Antibody Fv variants against a bacterial Clan AA aspartic protease

The target is a bacterial Clan AA aspartic protease: MGLVTAKIQLKNPRESSLRPVEVEALADSGAVHLCIPKHVQLQLDLDEIDRKEVTLADGSKKKVPYVGPIEVRFKNRVGFTGALVMGDQTLLGAIPMEDMDLVITPRDRKPDINPESPNIATSIVK

The starting Fv, numbered sequentially along its heavy (H:) and light (L:) chains: VH: EVQLVQSGAEVKKPGESLKISCKGSGYISRSMLIGWVRQMPGKGLEWMGIIIVYFSLTRYSPSFQGQVTISADKSITTAYLQWSSLKASDTAMYYCARFDFGSKKVYWGQGTLVTVSS VL: DIVMTQTPLSSPVTLGQPASISCRSSQSLDELLQDTFLSWLQQRPGQPPRLLIYDISNRASGVPDRFSGSGAGTDFTLKISRVEAEDVGVYYCMQSSVDSVTFGGGTKVEIK

Predicted structure:
């Protein structure tokens, strides 16, 4: 399966003076949350609001910081979410895709705005 | 579908405190934004402020900053509008609305009538 | 702050005839941040507001196709192609962003 990426902007909505950070995120419908590297957390001055348990590739479990709020923007869609601080690549998981009403279209194999159901993160089955 | 249910009508005297509620149905999105709107008798709609429920991040209209408190309890998907000391000029219908900036749709509560008179 | 100006204030219409409501913003919505969008609301007598049109031209669920929205920049229009008795009420345009929301002053549609 090829990698699907999207250019998104991330902003700390509590710090209006901080510039948005533009990142190339891997769209990963198998992930639940937005994931960001530590340097993105620091650049946006994001506060830890929770810690969440994740299962690593080797099956072990680890608690990682959950930070936010984060204003996420893709094209003309805006959503708010938190992010797990882990890894060296931004991952756009199911929650932020649902909140922005994004789908991966079969023709383009890219995330895009859902033209049929902007409030519900559903695939068109047919 | 998306439903917002507001607390019942209130009759109060000047100087009393009041907290009214707006409960959303179903799943809590991290992008669940609840706004409050005032409609004075016979008048149009006035924006009061918004809260991102999951993060308790509020933004007030300049006209209402310091006049009311907007808060939320994400565990029960509820937003609140609160006065510490009501005035007769607070007599109005108050609506909550859910804003979805992803889909650009807006959903309205049924309204809460607040009457403040001596 | 963005100011939304609606005209007319009142639109008495014969049943079955069209109605047109104009909304003008004090700043171009095209030149604002892309989180800014324009909606139209219907408020029937004694009822809460109801979303009619979102993001300029999209009909909300359950809204008849006699309602249409259009516009760009500073000028936006709501049209009702054939006014029915159930369309009586006040119509508002609404500009929304994550920073602010503003309403037009409203247009009362009534049957003459």
């Amino acid at each position: 399966m090829g990698l699907v990426t999207a250019k998104i902007q991330l902003k700390n909505p509590r710090e209006s003076s901080l510039r948005p950070v533009e990142v190339e995120a891997l769209a990963d419908s198998g992930a639940v949350h937005l994931c960001i590297p530590k340097h993105v957390q620091l650049q946006l001055d994001l506060d830890e609001i929770d810690r969440k348990e994740v299962t690593l590739a080797d099956g072990s479990k680890k608690k990682v910081p959950y930070v936010g709020p984060i204003e996420v923007r893709f094209k003309n869609r805006v959503g708010f979410t938190g992010a797990l601080v882990m890894g060296d690549q931004t991952l756009l998981g199911a929650i932020p895709m649902e909140d922005m009403d994004l789908v991966i279209t079969p023709r383009d194999r890219k995330p895009d705005i859902n033209p049929e159901s902007p409030n519900i993160a559903t695939s068109i089955v047919k | 579908e998306v439903q917002l249910v507001q607390s019942g009508a209130e009759v109060k005297k000047p100087g009393e405190s009041l907290k009214i509620s707006c409960k959303g149905s179903g799943y809590i999105s991290r992008s669940m934004l609840i706004g409050w709107v005032r409609q004075m008798p016979g008048k149009g709609l006035e924006w009061m402020g918004i809260i991102i429920v999951y993060f308790s991040l509020t933004r007030y209209s300049p006209s209402f900053q310091g006049q009311v408190t907007i808060s939320a309890d994400k565990s029960i998907t509820t937003a609140y509008l609160q006065w510490s000391s009501l005035k007769a000029s607070d007599t109005a219908m108050y609506y909550c609305a859910r804003f979805d900036f992803g889909s650009k749709k807006v959903y309205w509560g049924q309204g809460t009538l607040v009457t403040v008179s001596s | 702050d963005i100011v939304m100006t609606q005209t007319p204030l009142s639109s008495p219409v014969t049943l079955g005839q069209p109605a047109s409501i104009s909304c003008r913003s004090s700043q171009s919505l095209d030149e604002l941040l892309q989180d800014t969008f324009l909606s139209w609301l219907q408020q029937r007598p004694g009822q809460p507001p109801r979303l009619l049109i979102y993001d300029i031209s999209n009909r909300a669920s359950g809204v008849p196709d006699r309602f249409s929205g259009s516009g760009a920049g500073t000028d936006f229009t709501l049209k009702i192609s054939r006014v029915e008795a159930e369309d009586v009420g006040v119509y508002y345009c609404m500009q929304s962003s994550v920073d602010s929301v503003t309403f037009g002053g409203g247009t009362k549609v009534e049957i003459k």

All structures and effects on binding here are computed predictions, not measurements.

Q: What does H:serine 103 to lysine do? This CDR-H3 serine rests against target Asn119.

A: It is predicted to boost binding, and the mutant becomes the current lead. The lysine lies against target Asp101 and Pro118 and hydrogen-bonds to the Pro118 backbone. Its reach and positive charge probably suit this acidic spot, though other contacts shift too.

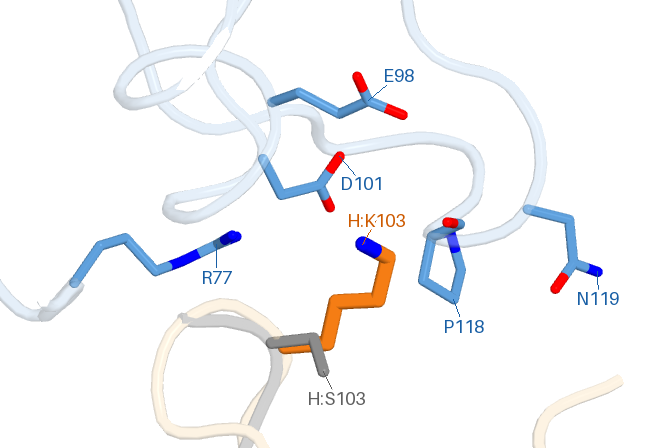
H:serine 103 to lysine, with the old side chain gray, the new one orange, and target residues including Asp101, Pro118 and Asn119 blue. Only one of the repeated predictions is pictured each time, with dashes for its possible hydrogen bonds; the discussion ignores those that don't recur across predictions.

Q: What about L:aspartate 35 to leucine? In CDR-L1, the aspartate touches target Val78 and forms a salt bridge with target Arg73.

A: Predicted binding is about the same, so the current lead stays. Leucine touches both residues without the salt bridge, suggesting that the charge pair is dispensable.

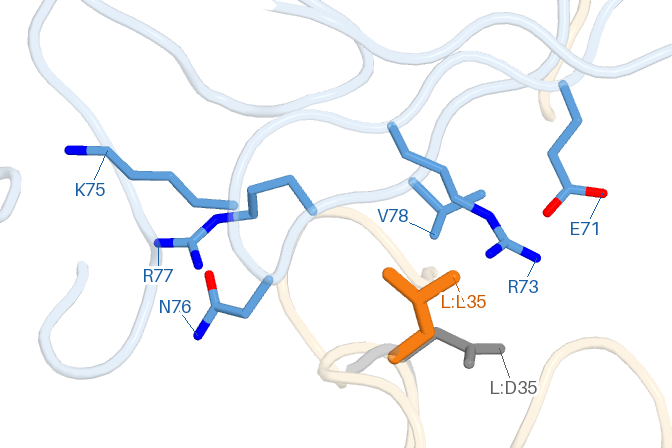
L:aspartate 35 to leucine, beside target Arg73 and Val78.

Q: How does H:tyrosine 54 to phenylalanine fare? This CDR-H2 ring only grazes target Ile49 and Tyr66.

A: The edit leaves modelled binding essentially unchanged and is not kept. Phenylalanine makes no lasting target contact, and the hydroxyl probably contributes little.

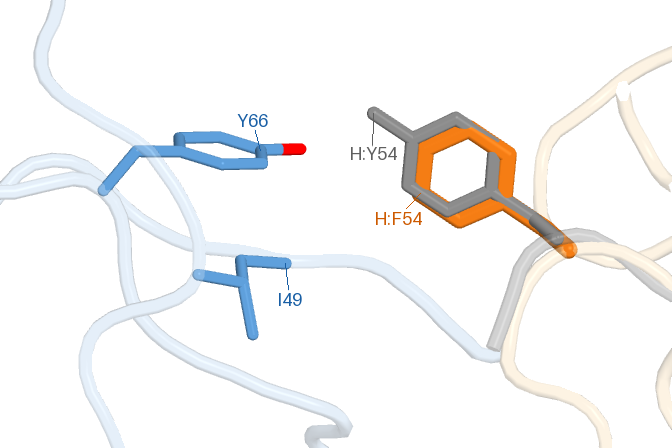
H:tyrosine 54 to phenylalanine, with target Ile49 and Tyr66.

Q: What follows from H:glycine 102 to asparagine? The backbone of this CDR-H3 glycine hydrogen-bonds to target Arg77 and to the main chain of target Val78.

A: A boost in binding is predicted, making this the current lead. Asparagine leans on Arg77, and its side chain hydrogen-bonds to the target backbone at Val78 and Asp99. The amide likely helps by bridging two stretches of the target.

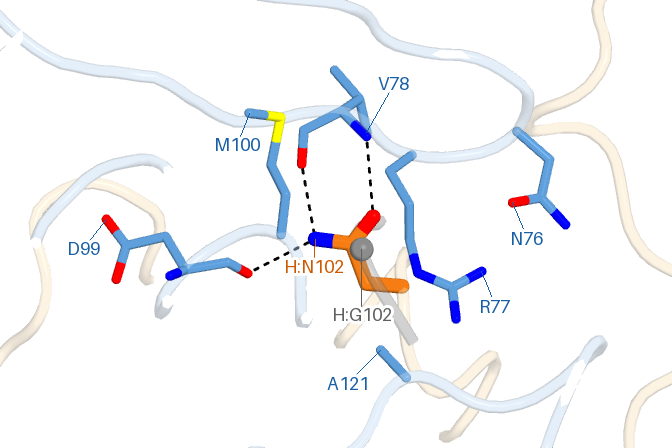
H:glycine 102 to asparagine, among target Arg77, Val78 and Asp99.

Q: And L:valine 98 to leucine? The valine, in CDR-L3, sits against target Val78 and Phe80.

A: Binding is predicted to hold steady, and valine stays. Leucine meets the same two residues, so this hydrophobic patch seems to accept either size.

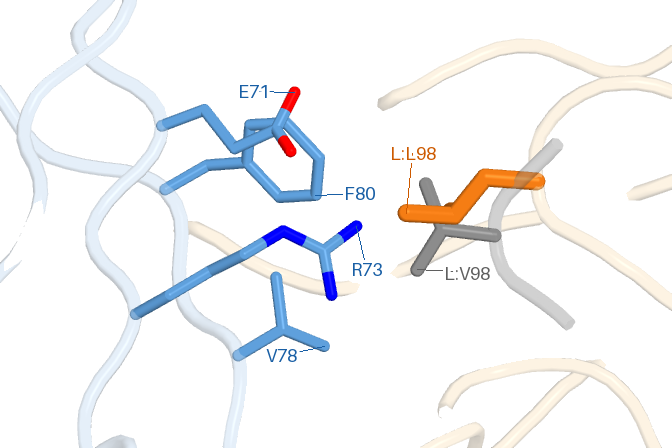
L:valine 98 to leucine, near target Val78 and Phe80.

Q: What happens with H:leucine 57 to lysine? This CDR-H2 leucine lies against target Pro13 and Arg14.

A: The edit is predicted to diminish binding greatly and is dropped. Lysine touches Arg14 but not Pro13, and the H:Phe55 backbone loses its hydrogen bond to Arg14. Lost nonpolar contact and a positive charge beside the arginine are plausible causes.

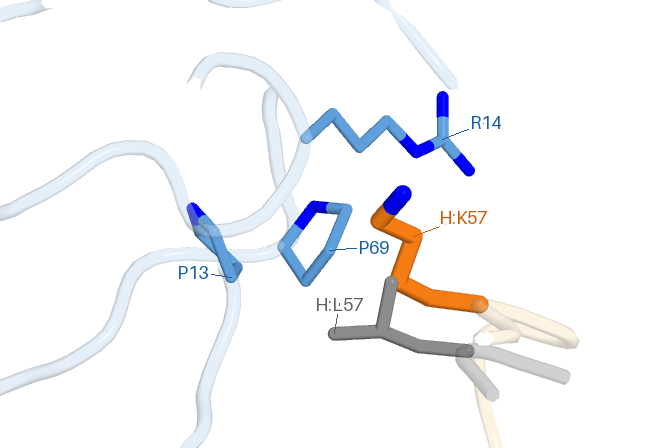
H:leucine 57 to lysine, with target Pro13 and Arg14.

Q: What does H:asparagine 102 to isoleucine do? The asparagine contacts target Arg77 and bonds to the target backbone at Val78 and Asp99.

A: Predicted binding diminishes, so the current lead keeps asparagine. Isoleucine presses against target Arg77 and Met100, but its side chain cannot form hydrogen bonds. Polar pairing appears to matter more here than filling space.

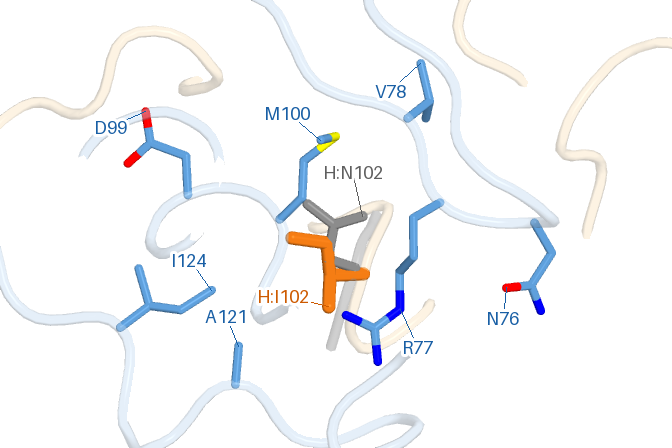
H:asparagine 102 to isoleucine, among target Arg77, Val78, Asp99 and Met100.

Q: How about H:isoleucine 52 to leucine? This CDR-H2 residue rests on target Phe80.

A: The edit is predicted to boost binding and joins the current lead. Leucine also rests on Phe80, while H:Ser31 gains a hydrogen bond to target Asp99 and H:Phe55 loses touch with Phe80. The different branching may fit the ring better, though the contacts do not settle the reason.

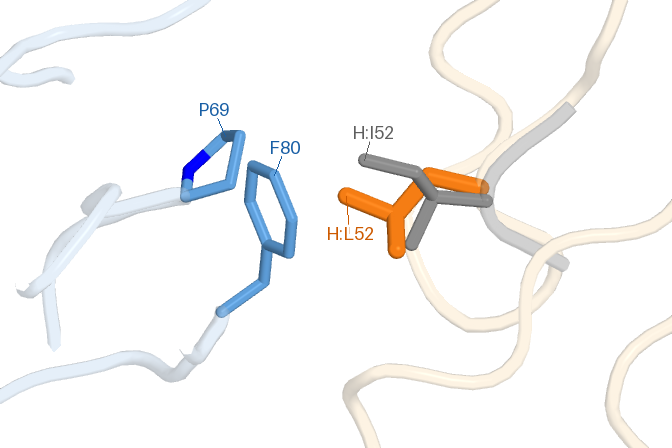
H:isoleucine 52 to leucine, beside target Pro69 and Phe80.

Q: What comes of H:phenylalanine 55 to alanine? The CDR-H2 ring nestles against target Ile49, Pro69 and Thr81.

A: Binding is predicted to diminish sharply, and phenylalanine stays. The mutant cannot be placed reliably on the target, so its contacts are unknown. The ring probably anchors the Fv on a largely nonpolar patch that a methyl group cannot cover.

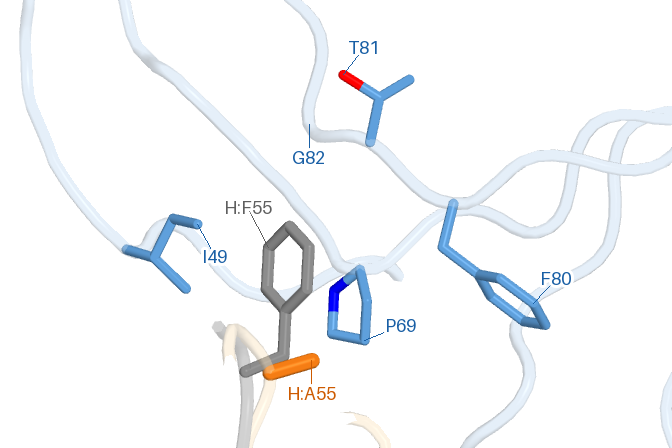
H:phenylalanine 55 to alanine, overlaid on the current lead's pose, with target Ile49, Pro69 and Thr81.

Q: What about L:glutamine 34 to proline? In CDR-L1, the glutamine touches target Asn76 and hydrogen-bonds to its backbone.

A: Computed binding hardly moves, and the current lead stands. Proline keeps the Asn76 contact without the hydrogen bond, which therefore seems to add little.

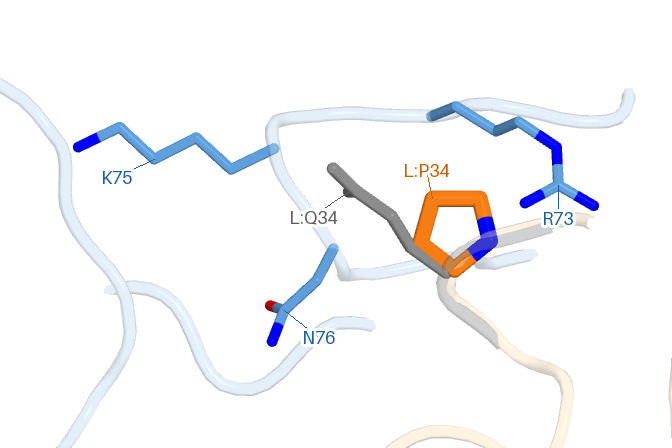
L:glutamine 34 to proline, near target Lys75 and Asn76.

Q: And L:glutamine 34 to serine, starting from those same contacts with target Asn76?

A: No real change in binding is predicted, so glutamine remains. Serine touches Asn76 and bonds to the backbone of target Lys75 instead. With three dissimilar residues faring alike, this position looks tolerant.

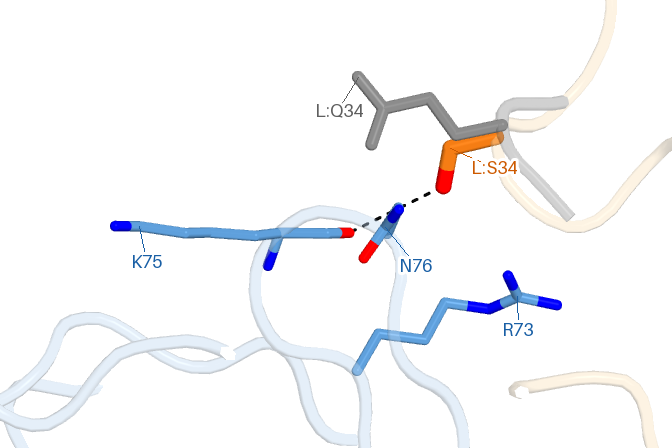
L:glutamine 34 to serine, near target Lys75 and Asn76.

Q: How does H:leucine 57 to tyrosine fare? The leucine contacts the target loop at Pro13 and Arg14.

A: It is predicted to diminish binding and is set aside. Tyrosine keeps both contacts and hydrogen-bonds to the Pro13 backbone, but H:Arg59 loses its own bond there. The larger ring may displace that neighbour, and together with the lysine result this points to a need for an uncharged side chain of moderate size.

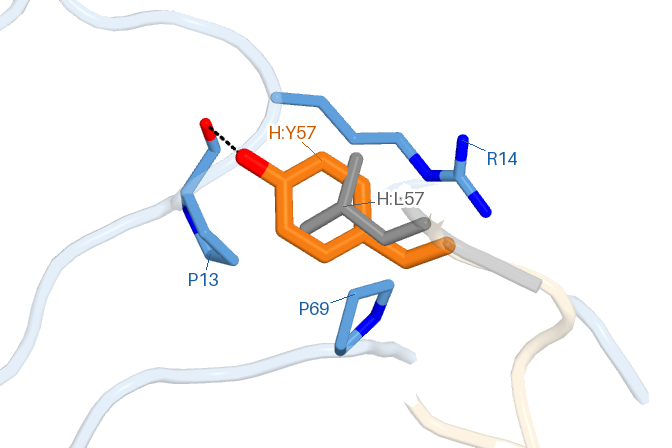
H:leucine 57 to tyrosine, with target Pro13 and Arg14.

Q: What happens with H:serine 29 to glutamine? This CDR-H1 serine hydrogen-bonds to target Asp99.

A: The mutant is about level with the current lead in predicted binding and is not adopted. Glutamine finds no stable target partner. The lost bond may matter little because H:Ser31 also engages Asp99.

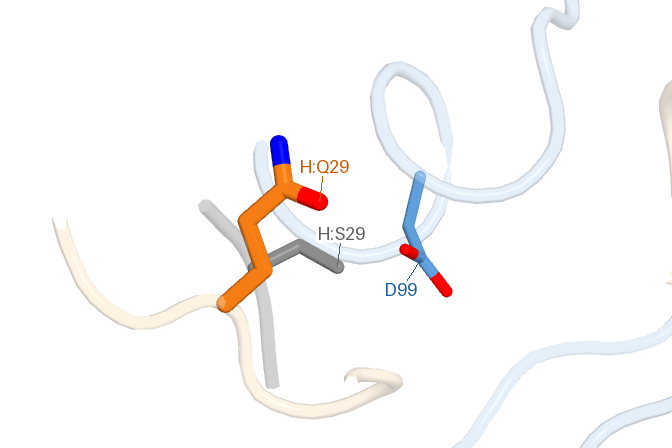
H:serine 29 to glutamine, beside target Asp99.

Q: What does H:leucine 33 to tyrosine do? In the current lead, this CDR-H1 leucine just brushes target Phe80.

A: Greatly diminished binding is predicted, so leucine stays. Tyrosine and H:Phe55 both come into contact with Phe80, while L:Val98 loses touch with it. The hydrogen bonds from H:Ser29 to target Asp99 and from H:Arg30 to target Tyr66 also disappear. The bulky ring probably crowds this region and unsettles the surrounding interface.

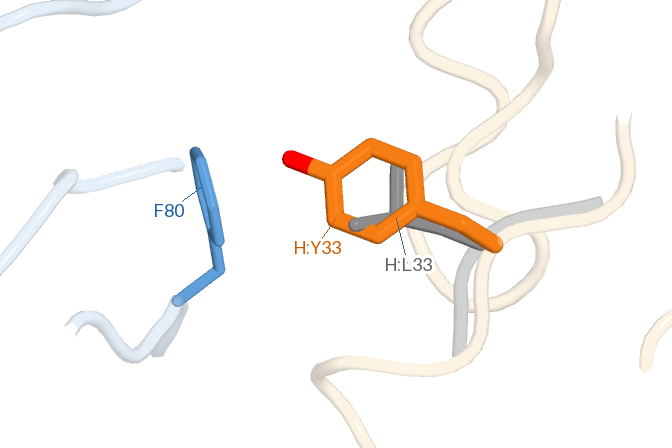
H:leucine 33 to tyrosine, beside target Phe80.

Q: Which design comes out best overall?

A: It combines H:serine 103 to lysine, H:glycine 102 to asparagine and H:isoleucine 52 to leucine. Together these edits are predicted to boost binding greatly over the start, with a confidently modelled interface.

Its sequence is: VH: EVQLVQSGAEVKKPGESLKISCKGSGYISRSMLIGWVRQMPGKGLEWMGIILVYFSLTRYSPSFQGQVTISADKSITTAYLQWSSLKASDTAMYYCARFDFNKKKVYWGQGTLVTVSS VL: DIVMTQTPLSSPVTLGQPASISCRSSQSLDELLQDTFLSWLQQRPGQPPRLLIYDISNRASGVPDRFSGSGAGTDFTLKISRVEAEDVGVYYCMQSSVDSVTFGGGTKVEIK

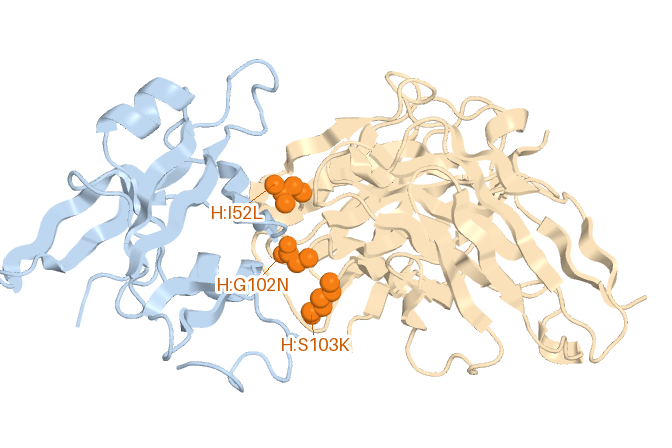
The whole final complex, with the target pale blue, the binder pale orange and the side chains that differ from the start as orange spheres.

Q: What does this target want from a binder?

A: The predictions favor a hydrophobic CDR-H2: an aromatic H:Phe55 on target Ile49, Pro69 and Thr81, H:Leu52 on target Phe80, and H:Leu57 against target Pro13 and Arg14. In CDR-H3 they favor polar residues, with the H:Asn102 amide bonding to the target backbone. They also prefer the long, positive H:Lys103 to serine, although its contacts are not evident in the final model.

H:Ser29, H:Tyr54, L:Gln34, L:Asp35 and L:Val98 tolerate the replacements tried, with no clear predicted gain. The predictions argue against trimming H:Phe55 to a small residue, putting a positive charge or large ring in place of H:Leu57, swapping H:Asn102 for a nonpolar side chain, or enlarging H:Leu33 beside target Phe80.